Sequence swaps in a minibinder against mycobacterial Cfp30B

The starting design was an 85-residue minibinder modelled against Cfp30B, the 27 kDa antigen of Mycobacterium. The structures and binding outcomes described here all came from computation, and none was measured.

Target sequence: MIGEAGSPVWHQLTTRDYRSVIDFYRQVFGWRTEQISDTDEFCYTTAWFDDQQLLGVMDGSSCLPEGVPSNWTIFFGAEDVDETLRVICDNGGSVVRAAENTPYGRLAAAADPMGVVFNLSSLQA

Starting binder sequence: QKKWKTKVFKYDDDNSFLALVYNDEDEDEPEFPNIYAEFDKKTGINLFFLSKPYKVDPNFDFDKFEEAAKDKKKLKEFLEKNLKQ

Structure prediction before any mutation:
């Protein structure tokens, strides 16, 4: 994925039906998948499109809160995550999870004015 | 043929976790990590990072890594200090 500000840089499905949903998308779109982790504690599969991984599927059966359905979310790239969060708030959005440095970048979660959650990721070179 | 391993570290009475996926088949040049995932069970919101596998410093000490992982903040500081991505 090209890492421009405002573009989607990752897509994630968090699901209570991990194996069956992967089979569904493989049948519907012919995804070429790679199982990254397959343990009782963490299951994650990615899909390859040519030489790029563009999305992942995470087993959320033990971690999705009650009442939260399985869902897709998008990670948008930001040149300055903190400034982007300020702009989000100025435009009626909100911070859902405060920005945090990780070894791989600065990440945050936000919501638009309608409450739809999305993620921010600092751009990688 | 490549074997990926997963370590999951749980925090806040299991309301939060951090998952790392890595390969340590070559002890001199382990690949670590290719996934960094942190999930907050109270909100269902995760911080997630996927990278290409990279090799760590040959002096990377997995015992010190596991000791640091007892505290989420210390683990993140340890990874930041010891990874060269």
């Amino acid at each position: 994925m090209i890492g421009e500000a405002g573009s989607p840089v990752w897509h994630q499905l968090t699901t209570r039906d991990y194996r069956s949903v992967i089979d569904f998308y493989r049948q519907v779109f012919g995804w070429r998948t790679e199982q990254i982790s397959d343990t009782d504690e963490f299951c994650y599969t990615t899909a390859w499109f040519d030489d790029q991984q563009l999305l992942g599927v995470m087993d959320g059966s033990s971690c999705l809160p009650e009442g939260v359905p399985s869902n897709w979310t998008i990670f948008f790239g930001a040149e300055d995550v903190d400034e982007t969060l300020r702009v989000i708030c100025d435009n009626g959005g909100s911070v859902v999870r405060a920005a945090e440095n990780t070894p791989y970048g600065r990440l945050a979660a936000a919501a638009d004015p309608m409450g739809v959650v999305f993620n921010l990721s600092s751009l990688q070179a | 043929q490549k074997k990926w391993k997963t370590k999951v570290f749980k925090y806040d009475d299991d309301n939060s976790f951090l998952a790392l996926v890595y390969n340590d088949e070559d002890e001199d040049e382990p690949e670590f990590p290719n996934i960094y995932a942190e999930f907050d069970k109270k909100t269902g919101i995760n911080l997630f990072f996927l990278s290409k596998p990279y090799k760590v410093d040959p002096n990377f000490d997995f015992d010190k890594f596991e000791e640091a992982a007892k505290d989420k903040k210390k683990l993140k500081e340890f990874l930041e200090k010891n990874l060269k991505q």

The binder met the target mainly through four strands and its second helix. Binder F17, A19, V21, I35 and A37 gathered around target F42, while binder F48 and L50 reached target W10. Binder Y36, F49, Y54, L79 and L83 lined the target's P103–Y104 loop, and binder E38 and K76 formed salt bridges with target R97 and E100, respectively.

Each variant was compared with the parent sequence, meaning the best design up to that point. Below, swaps and unlabelled residues belong to the binder, and target residues are marked as such.

In our computational screen, F39E, K41L and K76N together were predicted to weaken binding. The variant had no reliable pose, so its contacts could not be read. In the parent, F39 on strand 3 had rested against target M58, C63 and L64, with loop residue K41 also touching target C63. Putting a charge on that nonpolar patch may have been costly, as may losing the K76 salt bridge. The parent was kept.

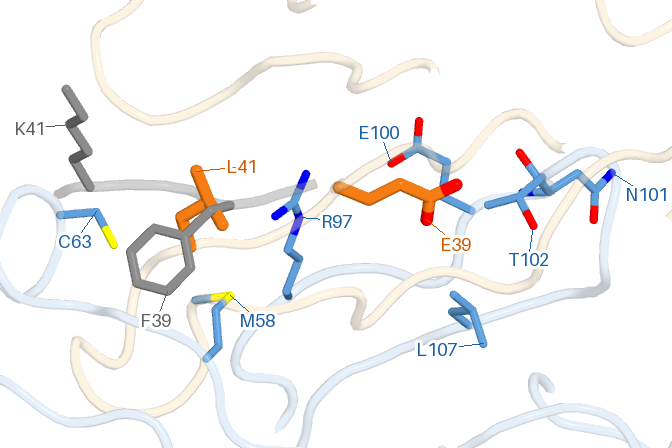
F39E and K41L, with the variant laid onto the earlier design's pose near target M58, C63 and R97; old side chains are gray, new ones orange and target residues blue. Only one of the repeated predictions is pictured each time, with dashes for its possible hydrogen bonds; a bond that most other predictions lack is treated as absent in the text.

For the V8K, F48Y, Y54F and L83I variant, predicted affinity decreased. Again no trustworthy pose emerged. V8 had touched target E41, Y54 target Y104, and L83 target P103. F48, on strand 4, had sat among target W10, Y44 and F75, where an added hydroxyl might be hard to bury, but no swap could be singled out. None was carried forward.

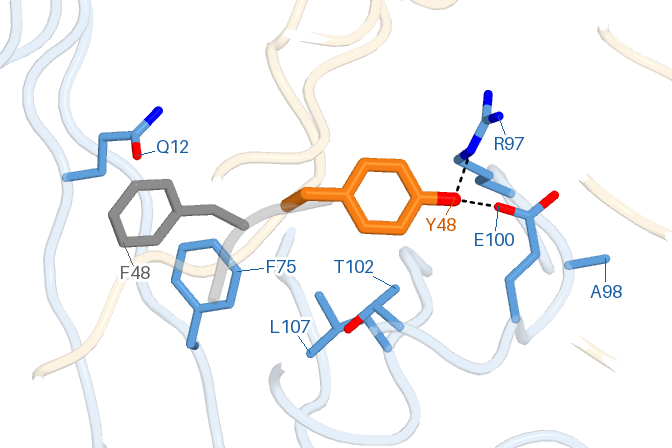
F48Y, with target Q12, F75 and L107.

P33M with L83Y strengthened predicted binding. Loop position 33 left target Y104 and only grazed target I36. On helix 2, the new Y83 moved from target P103 to target Y104, which N34 now also touched. A second aromatic ring plausibly suited that tyrosine, although the swaps were not tested separately. This variant became the parent sequence.

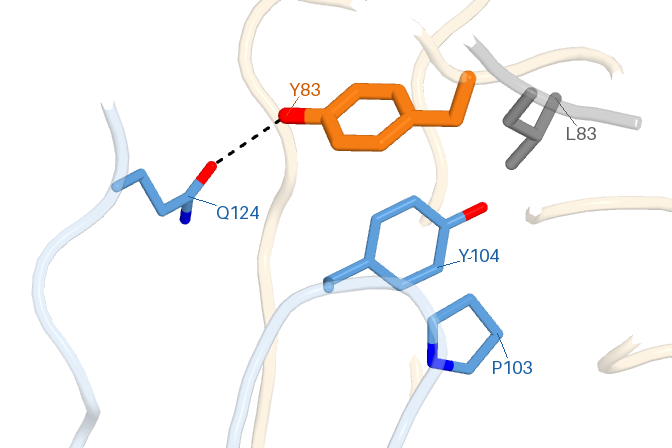
L83Y, with target P103, Y104 and Q124.

Next came K76F alone, and the predicted call was enhanced binding. In the current parent, this helix 2 lysine lay against target P103 and no longer paired with target E100. Phenylalanine covered both target T102 and P103. A flat, nonpolar ring probably fitted this loop better than a flexible, charged chain. K76F was carried forward.

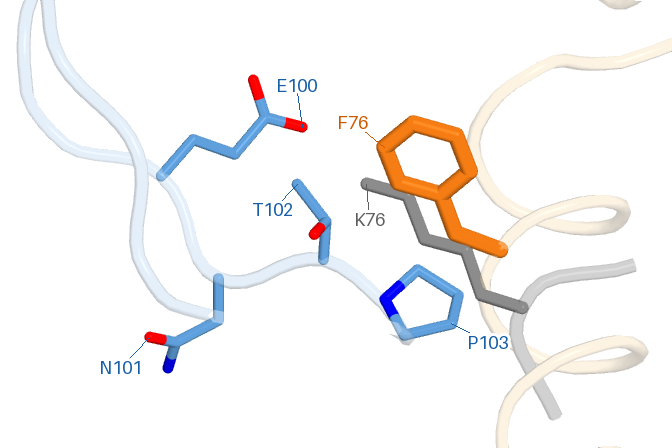
K76F, with target E100, T102 and P103.

With N34L, L50A, S51F and F76K, the binder was expected to bind less avidly. The pose shifted. L34 stayed beside target Y104 but lost the asparagine's hydrogen bond to it, and A50 traded target W10 for target Y44. F51 added contact with target L107, while the restored K76 only brushed target E100. Undoing the previous gain likely contributed, and the parent stood.

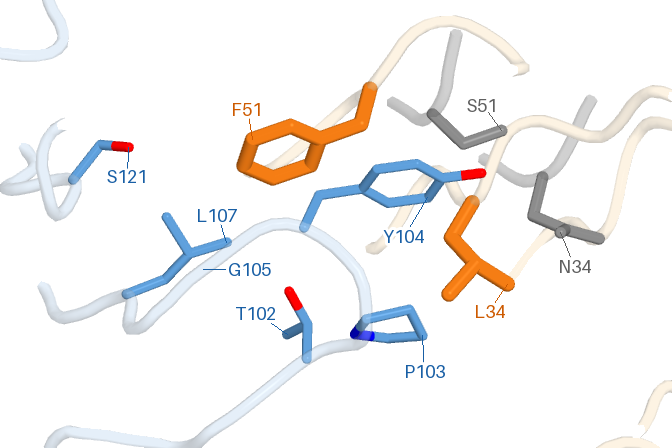
S51F and N34L, with target P103, Y104 and L107.

N46F and Y83V yielded a binder predicted to grip less firmly than the parent. Loop residue 46 exchanged target R97 for target T14 and M58, keeping its backbone hydrogen bond to target N119. V83 touched target Y104, which Y83 had only skimmed in this parent. These contacts did not explain the decline, and both swaps were dropped.

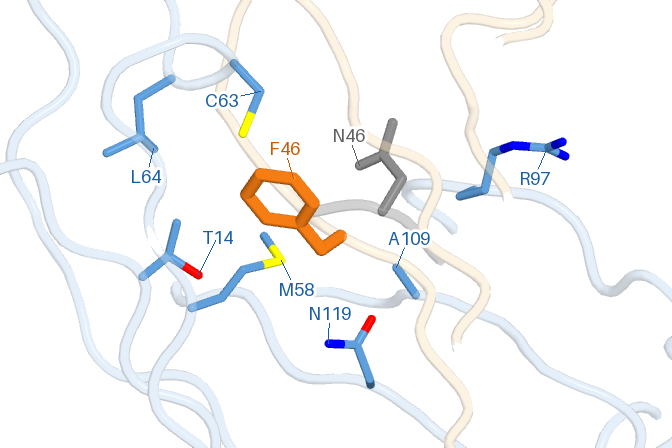
N46F, with target T14, M58, R97 and N119.

The combination of E38T, K42E, F49M and L75T was computed to strengthen binding. On strand 3, E38 had paired with target R97 but also sat close to the like-charged target E100. Threonine hydrogen-bonded to target R97 without that repulsion. On strand 4, M49 kept target Y104 and L107, trading target T102 and P103 for target M1 and G105. Position 42 remained peripheral, and 75 had no lasting contact. Charge relief and methionine's flexibility were both plausible causes. All four swaps entered the parent sequence.

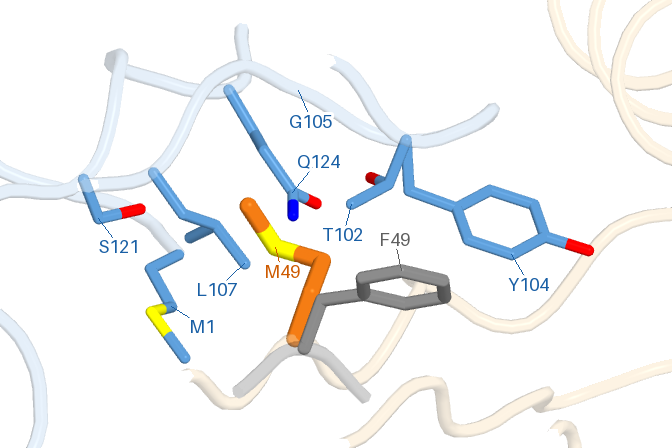
F49M, with target M1, Y104, G105 and L107.

The modelled affinity of the F17I and L47I variant fell sharply. I17, on strand 2, still met target F42. On strand 4, I47 retained target R97, L107 and A108 but lost target E100 and A109, and Y54 came away from target Y104. Isoleucine branches closer to the backbone than leucine and may have fitted this site poorly, though F17I could also have contributed. The parent was retained.

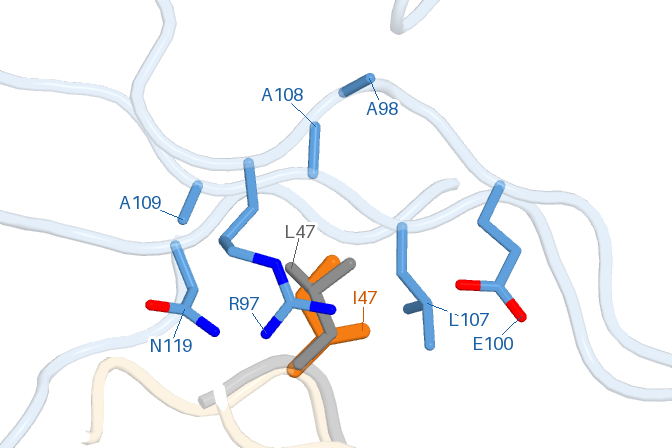
L47I, with target R97, E100, L107 and A109.

F17M, Y36V and I45V improved predicted binding. M17 stayed on target F42. V36, on strand 3, gave up a hydrogen bond to target E100 but touched target Y104 as well as target T102. Loop residue V45 kept isoleucine's contacts with target V96, R97 and V117, including the backbone hydrogen bond to target R97. Elsewhere, T6 gained a hydrogen bond to the backbone of target I36. The slimmer side chains may have let the strands settle better, and the three became part of the parent.

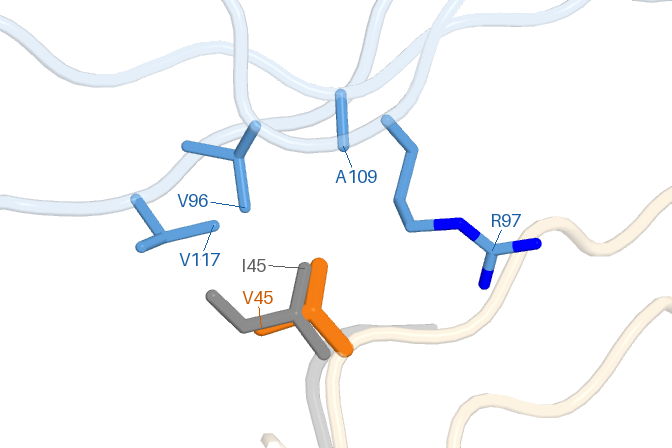
I45V, with target V96, R97 and V117.

For W4F, L50I, F76Y and L79Q, the predicted call was greatly reduced binding. Loop residue F4 lacked tryptophan's ring NH, lost its hydrogen bond to target E34, and barely reached target I36. I50 left target W10, making a backbone hydrogen bond to target Q124 instead. Y76 and Q79 stayed on target P103, and Q79 hydrogen-bonded to target Y104. The new polar contacts apparently did not offset the losses, so the parent stayed.

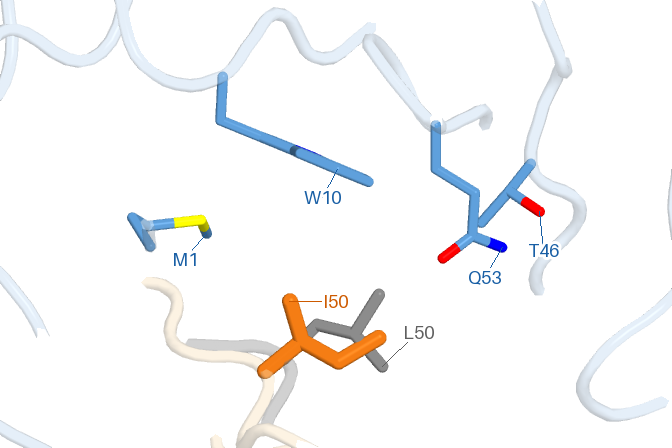
L50I, with target W10, T46 and Q53.

With K2E, A19P, L47F and Y83Q, the binder was expected to bind far less avidly. E2 lost a marginal contact with target E34. P19 still touched target F42, but proline lacks a backbone NH and may have disturbed strand 2. F47 exchanged target E100 for target A109. Q83 lost the hydrogen bond that Y83 now made to target Q124 and only grazed target P103 and Y104. The swaps were discarded.

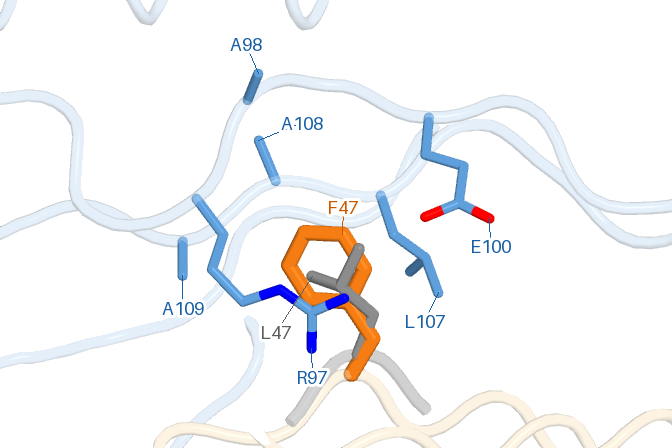
L47F, with target R97, E100, L107 and A109.

Y54R and E80V yielded a binder with a much weaker predicted grip. Loop residue Y54 had both leaned on target Y104 and hydrogen-bonded to it, whereas arginine hardly reached it. V80, on helix 2, kept the contact with target P103, but Y83 lost its bond to target Q124. Loss of the tyrosine pairing was the more visible explanation, though unproven. The parent was unchanged.

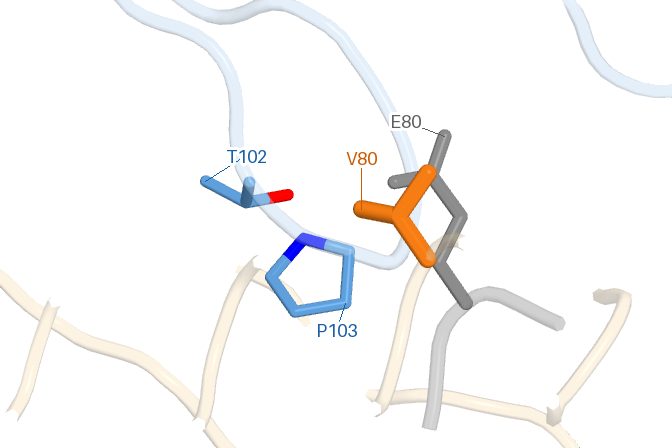
E80V, with target T102 and P103.

In the screen, F48Y with Y83H was predicted to weaken binding greatly. Y48 kept target Q12 and F75 but lost target Y44 and M58. H83 stayed on target Y104 without bonding to target Q124. As in the earlier F48Y variant, the hydroxyl may have been unwelcome in a largely nonpolar pocket, but that swap was never isolated. Neither change was kept.

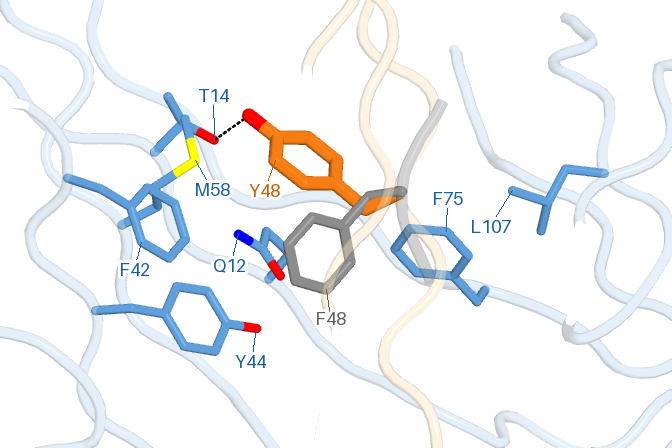
F48Y, with target Q12, Y44, M58 and F75.

The L50A variant's computed affinity dropped steeply. Leucine on strand 4 had rested against target W10, while alanine made no lasting contact. Farther away, T6 and K10 also lost contacts. This lone swap suggested that covering the tryptophan helped seat the binder, consistent with the earlier L50A and L50I variants, which both lost that contact. L50 stayed.

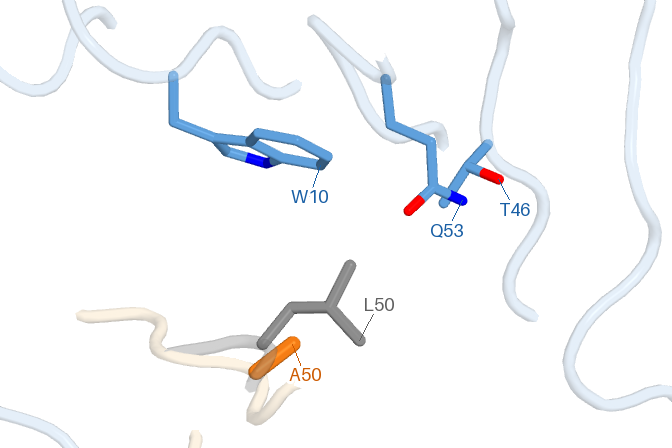
L50A, with target W10, T46 and Q53.

I35T, E80L and Y83F weakened predicted binding by a wide margin. On strand 3, the smaller, polar T35 kept target F42 but lost target Y44. L80 remained on target P103, while F83, lacking the hydroxyl, lost both target Q124 and Y104. W4 also lost its hold on target E34 and I36. Any of these losses could have mattered, and the parent was kept.

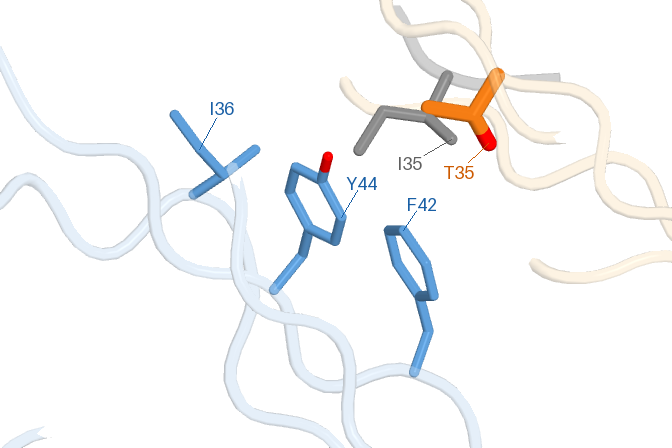
I35T, with target I36, F42 and Y44.

On L79M, the predicted call was essentially no change in binding. Methionine lay against target P103 from helix 2 just as leucine had, suggesting that either nonpolar chain served. With no clear gain, L79 was retained.

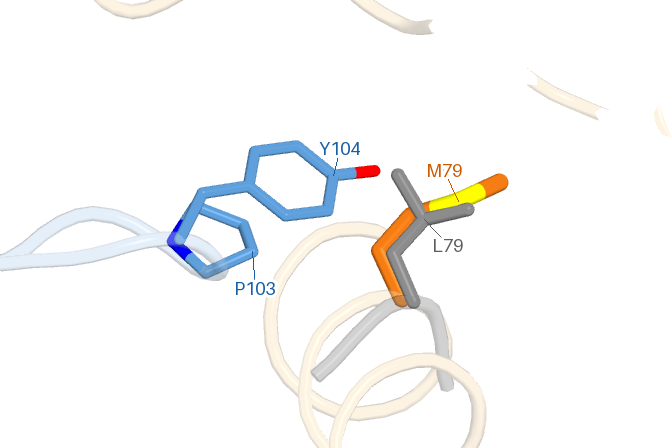
L79M, with target P103 and Y104.

The best design overall was the variant that introduced F17M, Y36V and I45V, which also carried P33M, L83Y, K76F, E38T, K42E, F49M and L75T. Its modelled interface was confident, and it was predicted to bind far better than the starting design.

Final binder sequence: QKKWKTKVFKYDDDNSMLALVYNDEDEDEPEFMNIVATFDKETGVNLFMLSKPYKVDPNFDFDKFEEAAKDKKKTFEFLEKNYKQ

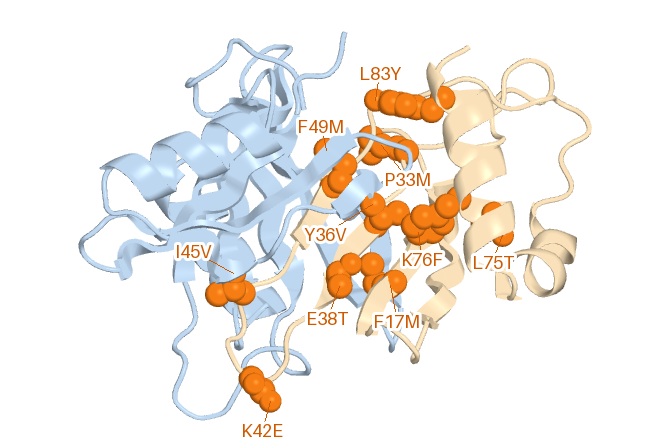
The whole final complex, with the target pale blue, the binder pale orange, and side chains that differ from the start as orange spheres.

Taken together, the predictions favored broad nonpolar coverage with a few well-placed hydrogen bonds. The firmest evidence came from single swaps: leucine rather than alanine at 50 against target W10, phenylalanine rather than lysine at 76 against target P103, and either leucine or methionine at 79.

The other preferences were inferred from grouped swaps. They were for F48 among target Y44, M58 and F75, L47 beside target L107, and M17, A19 and I35 around target F42. Target Y104 was best served by Y54 and Y83, whose rings and hydroxyls offered both packing and hydrogen bonds, with V36 and M49 alongside. W4 suited target E34 and I36, V45 suited target V96 and V117, and a neutral T38 suited the mixed charges of target R97 and E100.

The predictions argued against shortening or reshaping L50. More tentatively, they disfavored charge at 39, added polarity at 35 or 48, isoleucine or phenylalanine at 47, proline in strand 2, and replacing W4, Y54 or Y83.